# Designing a minibinder against a Chloroflexota NUDIX protein

The target is a NUDIX domain-containing protein from Chloroflexota. Its binding site spans strands and neighboring loops, mixing hydrophobic patches with charged side chains of both signs.

Target sequence: MIPRTLCFITYGDEVLLLKGAPDKRIWANRYNGIGGHIERGEEIWTAARREIREETGLEVTDLRLRGIVHVDAGDPQRGVLLFVFTARSPTRQVSPSQEGTLVWVPWQDALHLDLVEDLPTLLPRLFQGPENAPPFLAHYRYDDQDRLVITFADL

The starting design is a helical minibinder of 69 residues: SNKELIRKNQKIFPELAIEKGLFDDIDKIKTFRQIYKQFQEMLDSDDEEQNLIKLGELLAYIAIVLASQ

Backbone model:
């Protein structure tokens, strides 16, 4: 299992997204949250704060685990365990990213962007519901037509 | 045999994909899965000539995908 973080940082009603660099032929200009690998021995909240600081320069508050996702990659020995967070930023001021362009956008307007395939499902789940909802559990798999299928666990 | 060569490449590919960042987001994982599935389809086929052609094409595509990182 490959442990990773995925963070959605807010300022007011806006969420911070990373627009992929235009020179990435296959994945150019796709929008995602702030993510990174959790290092061996690293505490998960520490990893999330480190990735946020490294990618954006932000010192966030109210960092909350919002969900855990098991991603089935099709290899029986390998998958991704994805820890999904939200956090609040005291400022809109971000450092330039080497991975692309950081953009603040109201989360509802983000639904019209060229989002990485899971975000159209994740963003409403994170921002339409109660702020104090328990963390969700989800499973990602690909069907025979290579479409992403997301199943949320009933708790 | 052709199947032995296909199995060898299918075994090596996941480690290379991890190293080259194909597990970094859901779109890249989709690409990994599509490639991995093609290895399995070749192993399930008895068309030896077609399997060799498909393997050559797949290895060329993998090179393009990994260079796009």
């Amino acid at each position: 299992m490959i442990p990773r973080t995925l963070c959605f940082i807010t300022y007011g009603d806006e969420v911070l997204l990373l627009k992929g660099a235009p020179d990435k032929r296959i994945w150019a200009n796709r929008y995602n949250g702030i993510g990174g690998h959790i290092e061996r021995g690293e505490e998960i909240w520490t990893a999330a704060r480190r990735e946020i600081r490294e990618e954006t320069g932000l010192e966030v508050t109210d960092l909350r685990l919002r969900g855990i996702v098991h991603v089935d990659a099709g290899d029986p020995q390998r998958g991704v365990l994805l820890f999904v967070f939200t956090a609040r930023s005291p400022t809109r001021q971000v450092s330039p990213s080497q991975e692309g362009t950081l953009v603040w956008v109201p989360w509802q307007d983000a639904l019209h962007l060229d989002l990485v395939e899971d975000l159209p499902t994740l963003l409403p789940r994170l921002f339409q519901g109660p702020e104090n909802a328990p963390p969700f559990l989800a499973h990602y798999r690909y069907d025979d037509q290579d479409r992403l299928v997301i199943t949320f666990a009933d708790l | 045999s052709n199947k032995e060569l296909i199995r060898k490449n299918q075994k090596i590919f996941p480690e290379l994909a991890i190293e080259k960042g194909l597990f970094d987001d859901i779109d890249k994982i989709k690409t990994f899965r599509q490639i991995y599935k093609q290895f399995q389809e070749m192993l399930d086929s008895d068309d030896e000539e077609q399997n060799l052609i498909k393997l050559g094409e797949l290895l060329a595509y993998i090179a393009i995908v990994l260079a796009s990182q």

All structures and binding effects described here are computed, not measured. Each mutant is built on the current lead, the best design so far, and compared with it.

## Asp24 to Glu, Asp27 to Ser, Arg33 to Tyr

Problem: The binder's Asp24, Asp27 and Arg33 form salt bridges with target Arg4, Arg30 and Asp146, respectively. What happens with glutamate in place of Asp24, serine in place of Asp27 and tyrosine in place of Arg33?

Solution: The mutant ranks far worse, and its placement on the target is uncertain. Removing the charges at 27 and 33 may be responsible, but the substitutions cannot be judged separately.

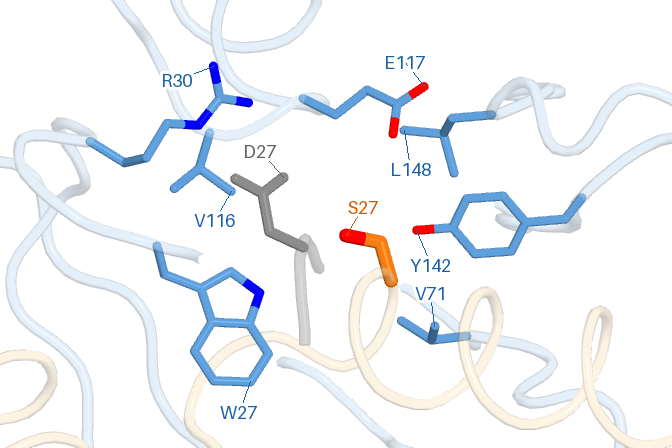
Serine (orange) in place of binder Asp27 (gray), overlaid on the earlier design's pose, with target residues including Arg30, Val116 and Glu117 in blue. Dashes in these pictures mark polar contacts in a single prediction; only those that persist from model to model count as bonds in the text.

## Ile18 to Glu

Problem: In the binder's first helix, Ile18 rests against target Ile2 and Arg78. How does glutamate fare in its place?

Solution: It is predicted to improve binding and joins the current lead. Glu18 still touches Ile2 and adds a salt bridge to Arg78, probably suiting this partly charged patch better than a pure hydrocarbon does.

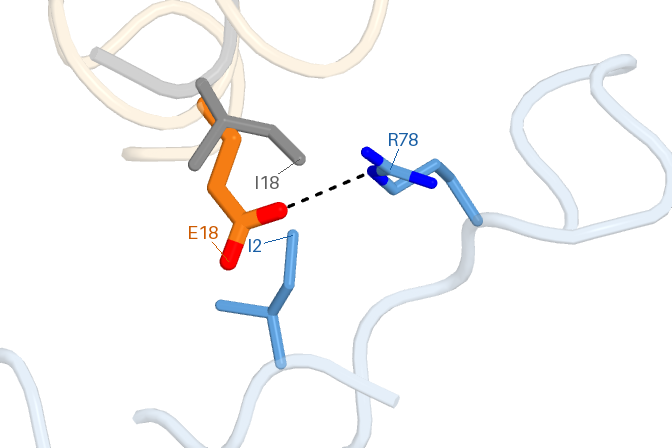
Glutamate in place of binder Ile18, with target Ile2 and Arg78.

## Pro14 to Leu

Problem: Binder Pro14, a turn earlier, contacts target Asp75 and Arg78. What does leucine do in its place?

Solution: The substitution is predicted to be neutral and is set aside. Leu14 makes a backbone hydrogen bond to Arg78, but binder Glu18 loses its salt bridge, which may cancel the gain.

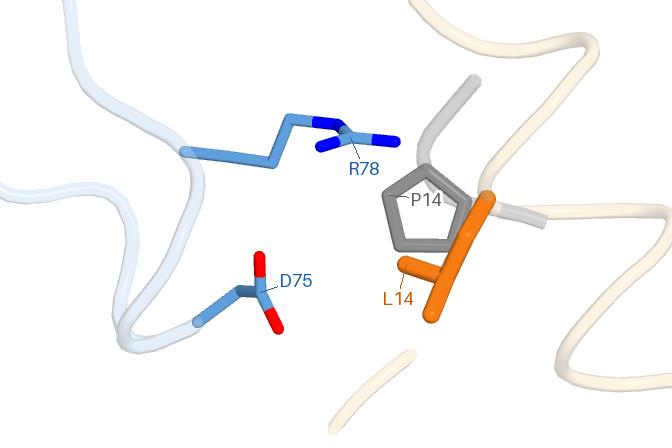
Leucine in place of binder Pro14, with target Asp75 and Arg78.

## Pro14 to Ala

Problem: What about alanine in place of binder Pro14, beside the same target Asp75 and Arg78?

Solution: Predicted affinity rises, and Ala14 is carried forward. It contacts Arg78 and also makes the backbone hydrogen bond, while Glu18 keeps its salt bridge. A small side chain seems to leave room for both.

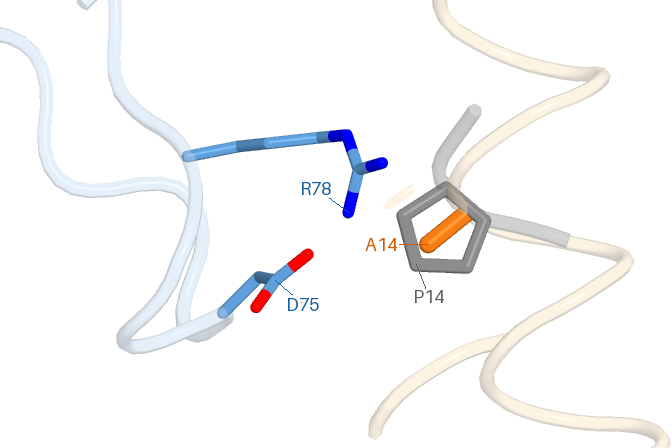
Alanine in place of binder Pro14, with target Asp75 and Arg78.

## Ala14 to Ser, Phe23 to Tyr, Asp24 to Lys

Problem: Binder Ala14 touches target Arg78, while loop residue Phe23 sits on target Ile2, Arg78 and Val80, and Asp24 pairs with target Arg4. What follows from serine in place of Ala14, tyrosine in place of Phe23 and lysine in place of Asp24?

Solution: This mutant ranks far worse. Ser14 hydrogen-bonds to target Asp75 and Tyr23 keeps the ring's contacts, but the Arg4 salt bridge disappears. Lysine beside arginine is the likeliest culprit, though it is not tested alone.

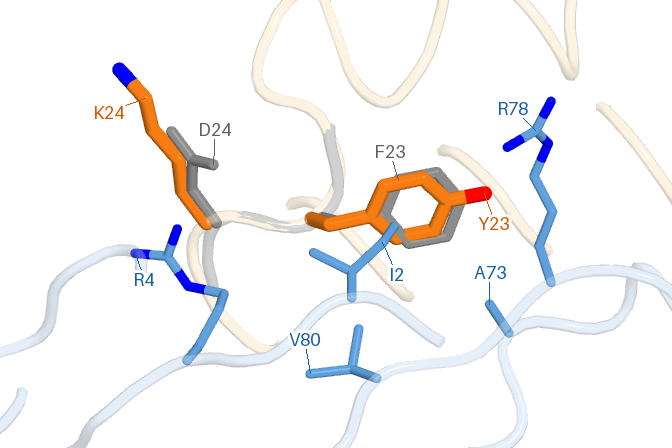
Tyrosine and lysine in place of binder Phe23 and Asp24, with target Ile2, Arg4, Arg78 and Val80.

## Arg33 to Lys

Problem: In the binder's second helix, Arg33 touches target Ala73 and Tyr142, bonds to the backbone of Tyr142 and Asp143, and pairs with Asp146. How does lysine compare in its place?

Solution: It ranks about the same, so arginine stays. Lys33 keeps the salt bridge and the Asp143 bond, although binder Lys37 loses its own bridge to Asp146. Either long, positive side chain apparently serves.

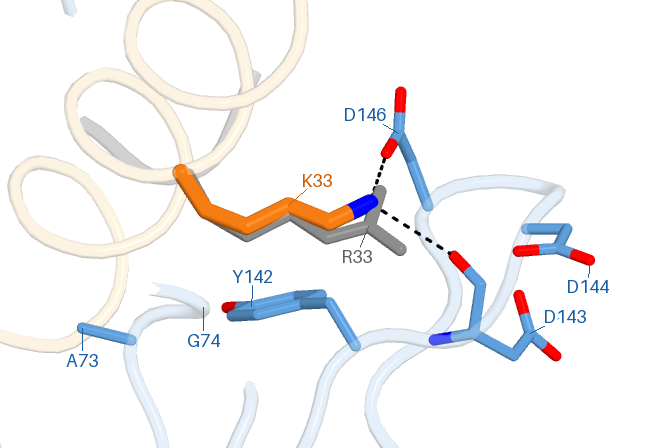
Lysine in place of binder Arg33, with target Tyr142, Asp143 and Asp146.

## Ala14 to Tyr, Thr31 to Trp, Tyr36 to Lys

Problem: Binder Ala14 contacts target Arg78, Thr31 hydrogen-bonds to target Trp27, and Tyr36 covers target Gly74, Asp75 and Pro76. What comes of tyrosine in place of Ala14, tryptophan in place of Thr31 and lysine in place of Tyr36?

Solution: The combination is predicted to impair binding. Lys36 gains a salt bridge to Asp75 but leaves Pro76, and Trp31 touches target Ile26 and Trp27 without the hydrogen bond. Binder Glu18 loses its salt bridge, as with Leu14, so bulk at 14 may contribute.

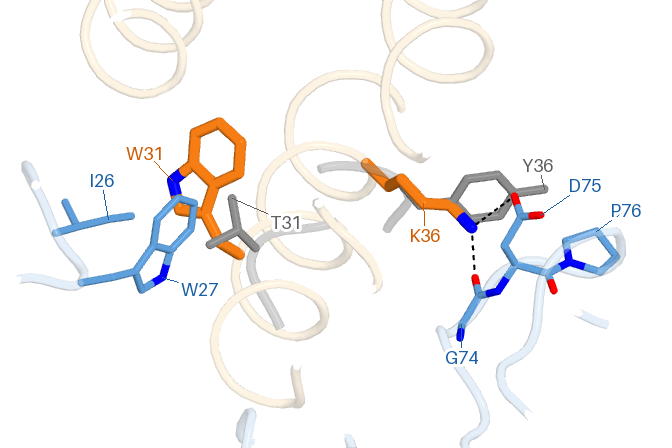
Lysine and tryptophan in place of binder Tyr36 and Thr31, with target Ile26, Trp27, Asp75 and Pro76.

## Ser68 to Asp

Problem: Ser68, in the binder's third helix, touches target Trp27. What is the effect of aspartate in its place?

Solution: Predicted affinity holds steady, and the current lead stands. Asp68 reaches target Lys24 and Arg25 and bonds to the backbone of target Arg25 and Ile26. Elsewhere, binder Tyr36 loses its hydrogen bond to target Asp75, perhaps offsetting these gains.

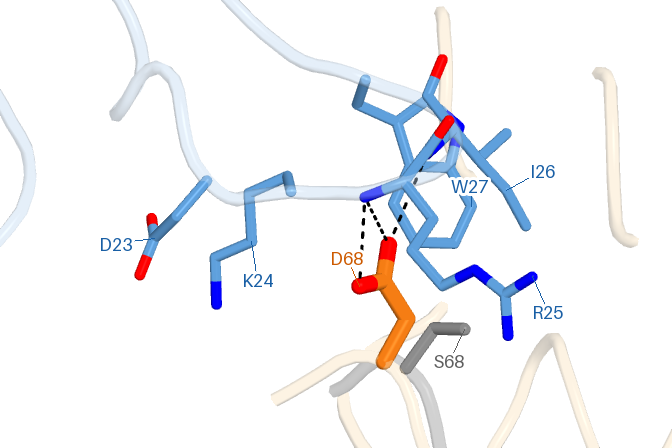
Aspartate in place of binder Ser68, with target Lys24, Arg25, Ile26 and Trp27.

## Glu18 to Arg, Lys37 to Ala, Gln69 to Glu

Problem: Binder Glu18 pairs with target Arg78, Lys37 pairs with target Asp146, and Gln69 touches target Trp27. What happens with arginine in place of Glu18, alanine in place of Lys37 and glutamate in place of Gln69?

Solution: Predicted affinity falls sharply, and no reliable binding arrangement emerges. Both salt bridges lose their binder partner, and Arg18 would face a like charge, which together could explain the drop.

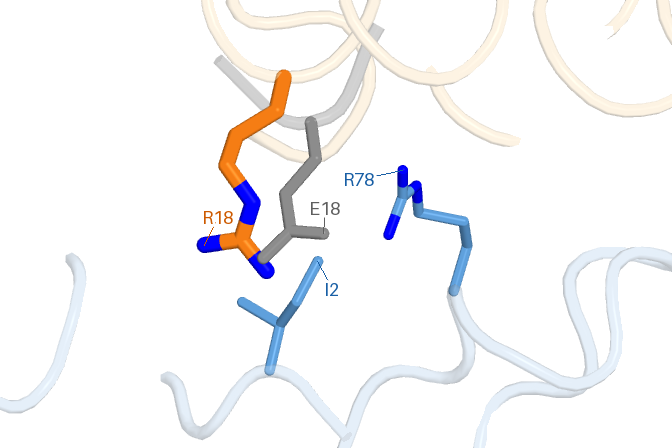
Arginine in place of binder Glu18, with target Ile2 and Arg78.

## Asp27 to Ile

Problem: Binder Asp27 pairs with target Arg30 and touches target Val116. How does isoleucine do in its place?

Solution: It is predicted to be deleterious. Ile27 contacts target Ile26, Trp27, Arg30 and Val116, but binder Leu22 and Lys28 lose touch with Trp27. The new hydrophobic contacts apparently cannot repay the missing salt bridge.

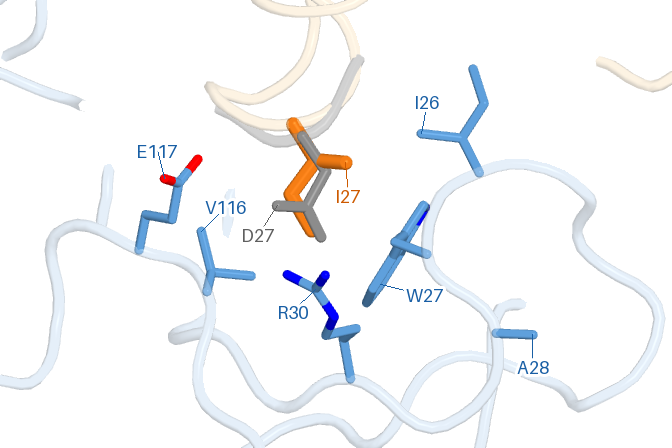
Isoleucine in place of binder Asp27, with target Ile26, Trp27, Arg30 and Val116.

## Ile26 to Val, Phe32 to Tyr, Ser68 to Asp

Problem: Binder Ile26 lies against target Val71, Val116, Asp118 and Tyr140. Binder Phe32 touches target Ala73 and Asp75, and Ser68 touches target Trp27. What results from valine in place of Ile26, tyrosine in place of Phe32 and aspartate in place of Ser68?

Solution: The trio is predicted to boost binding, and all three enter the current lead. Val26 contacts target Glu117, Asp118, Tyr140 and Leu148, retaining a backbone bond to Tyr142. Tyr32 hydrogen-bonds to Asp75, and Asp68 again engages the target's Lys24 loop. Since Asp68 alone is neutral, the gain probably involves Val26, Tyr32 or the combination.

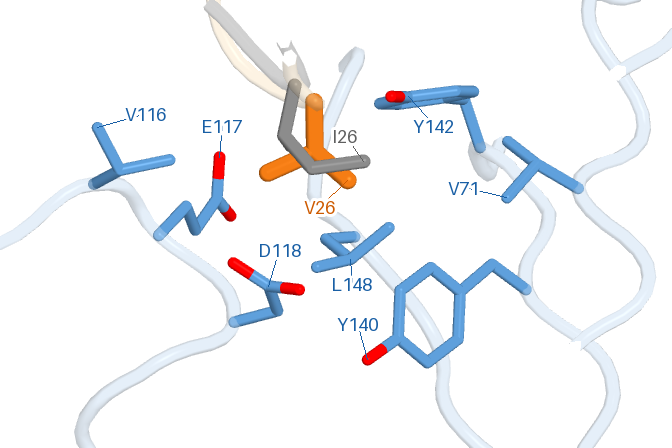
Valine in place of binder Ile26, with target Val71, Asp118, Tyr140, Tyr142 and Leu148.

## Asp27 to Phe, Asp68 to Gln, Gln69 to His

Problem: Binder Asp27 pairs with target Arg30, Asp68 bonds along the target's Lys24 loop, and Gln69 only grazes that loop. What about phenylalanine in place of Asp27, glutamine in place of Asp68 and histidine in place of Gln69?

Solution: The mutant ranks far worse. Phe27 and His69 both touch target Trp27, but the Arg30 salt bridge is gone and Gln68 keeps only part of the loop's hydrogen bonding. Given the isoleucine result, losing Asp27 probably accounts for some of the decline.

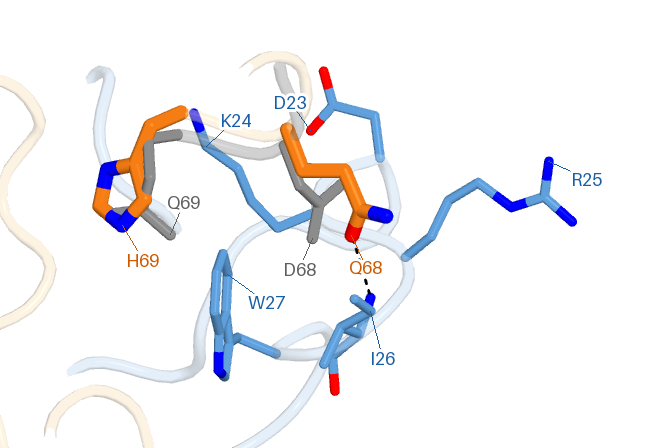
Glutamine and histidine in place of binder Asp68 and Gln69, with target Lys24, Arg25, Ile26 and Trp27.

## Glu18 to Arg, Asp24 to Asn, Ile29 to Leu

Problem: Binder Glu18 and Asp24 pair with target Arg78 and Arg4, while Ile29 rests on target Val71, Ala73 and Tyr142. What follows from arginine in place of Glu18, asparagine in place of Asp24 and leucine in place of Ile29?

Solution: The set is predicted to diminish binding greatly. Asn24 hydrogen-bonds to Arg4, but both salt bridges vanish, and Leu29 trades Ala73 and Tyr142 for target Val80. Lost charge pairing is a plausible cause, though the leucine may share the blame.

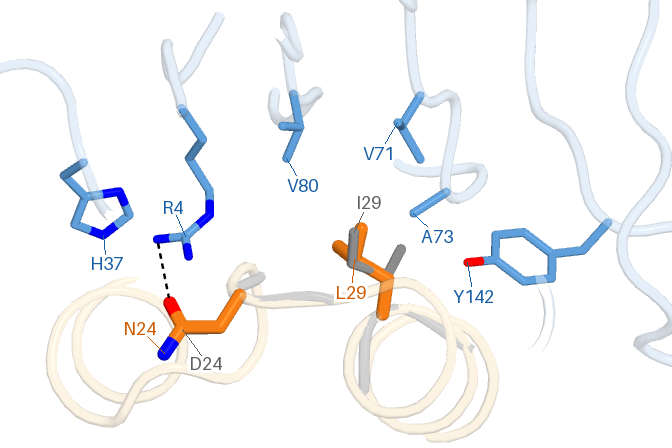
Leucine and asparagine in place of binder Ile29 and Asp24, with target Arg4, Val71, Val80 and Tyr142.

## Met42 to Leu

Problem: Met42, in the binder's second helix, makes no lasting contact with the target. What does leucine do in its place?

Solution: It is predicted to be neutral and is not kept. Leu42 also stays clear of the target, so little change is unsurprising.

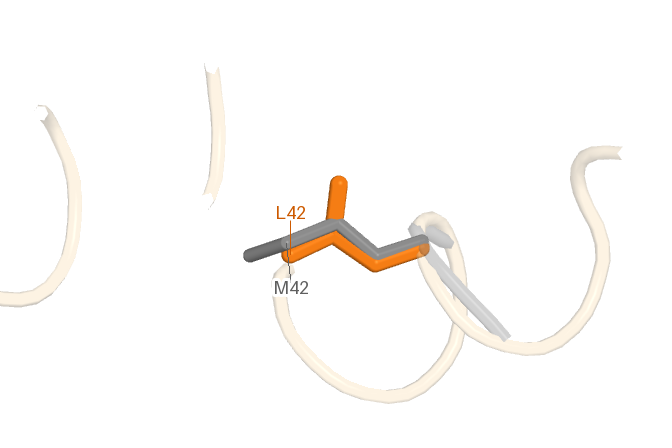
Leucine in place of binder Met42, with no target residue near enough to show.

## Val26 to Met

Problem: Binder Val26 touches target Glu117, Asp118, Tyr140 and Leu148. How does methionine fare in its place?

Solution: The ranking is essentially unchanged, and valine stays. Met26 exchanges Glu117 and Leu148 for target Val71 and Tyr142 while preserving the backbone bond to Tyr142. This pocket seems to accept different hydrophobic shapes.

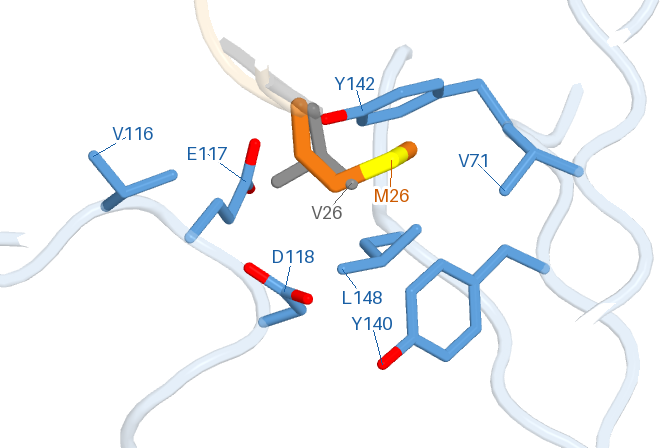
Methionine in place of binder Val26, with target Val71, Asp118, Tyr140 and Tyr142.

## Ala14 to Pro, Arg33 to Tyr, Ile64 to Glu

Problem: Binder Ala14 now only brushes target Arg78, as Ile64 does target Arg25, while Arg33 pairs with target Asp146. What happens with proline in place of Ala14, tyrosine in place of Arg33 and glutamate in place of Ile64?

Solution: Predicted affinity falls. Pro14 touches Arg78, and Glu64 remains peripheral. Tyr33 contacts Asp146 but loses the salt bridge and the bond to target Tyr142's backbone. That loss and the return of proline may both contribute.

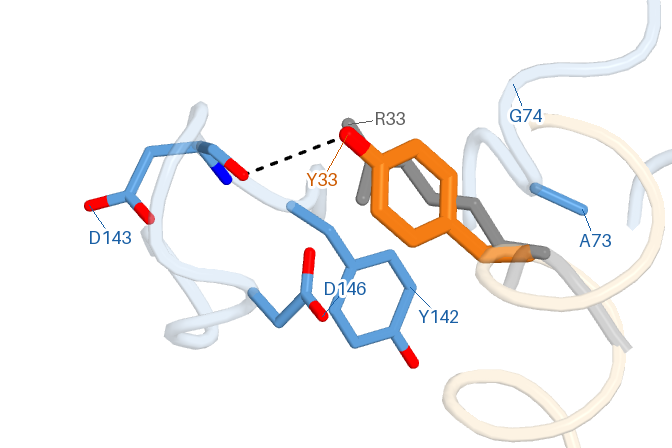
Tyrosine in place of binder Arg33, with target Tyr142, Asp143 and Asp146.

## What this target wants from a binder

The best design carries Ala14, Glu18, Val26, Tyr32 and Asp68. It ranks far better than the start, with a confidently predicted interface.

Final sequence: SNKELIRKNQKIFAELAEEKGLFDDVDKIKTYRQIYKQFQEMLDSDDEEQNLIKLGELLAYIAIVLADQ

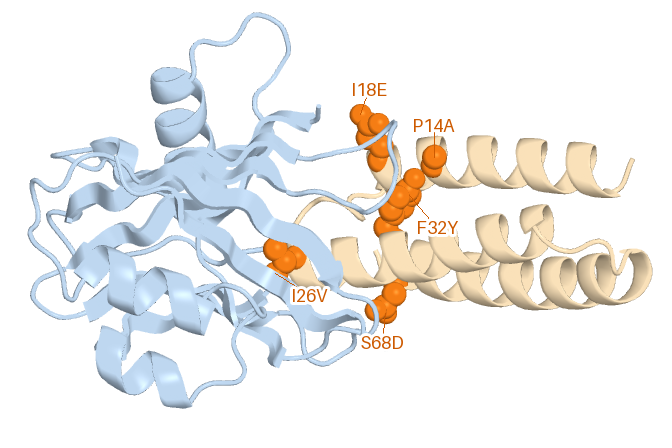
The final complex, with the target in pale blue, the binder in pale orange and side chains that differ from the start as orange spheres.

The predictions favor matched charges: acidic binder residues at 18, 24 and 27 facing target Arg78, Arg4 and Arg30, and basic ones at 30, 33 and 37 facing target Glu117 and Asp146. Single substitutions support Glu18 and Asp27 directly and allow arginine or lysine at 33. The other pairings rest on modelled contacts and combined substitutions.

Hydrophobic binder residues fill the space between: Phe23 on target Ile2 and Val80, Ile29 on target Val71 and Ala73, and valine or methionine at 26 beside target Tyr140. Binder Tyr32 and Tyr36 cover the target's Asp75 loop, and small alanine is preferred at 14. Binder Asp68 fits the target's Lys24 loop but brings no predicted gain alone.

The predictions argue against reversing or removing the paired charges, placing bulk at 14, and giving up the salt bridge at 27 for hydrophobic contact.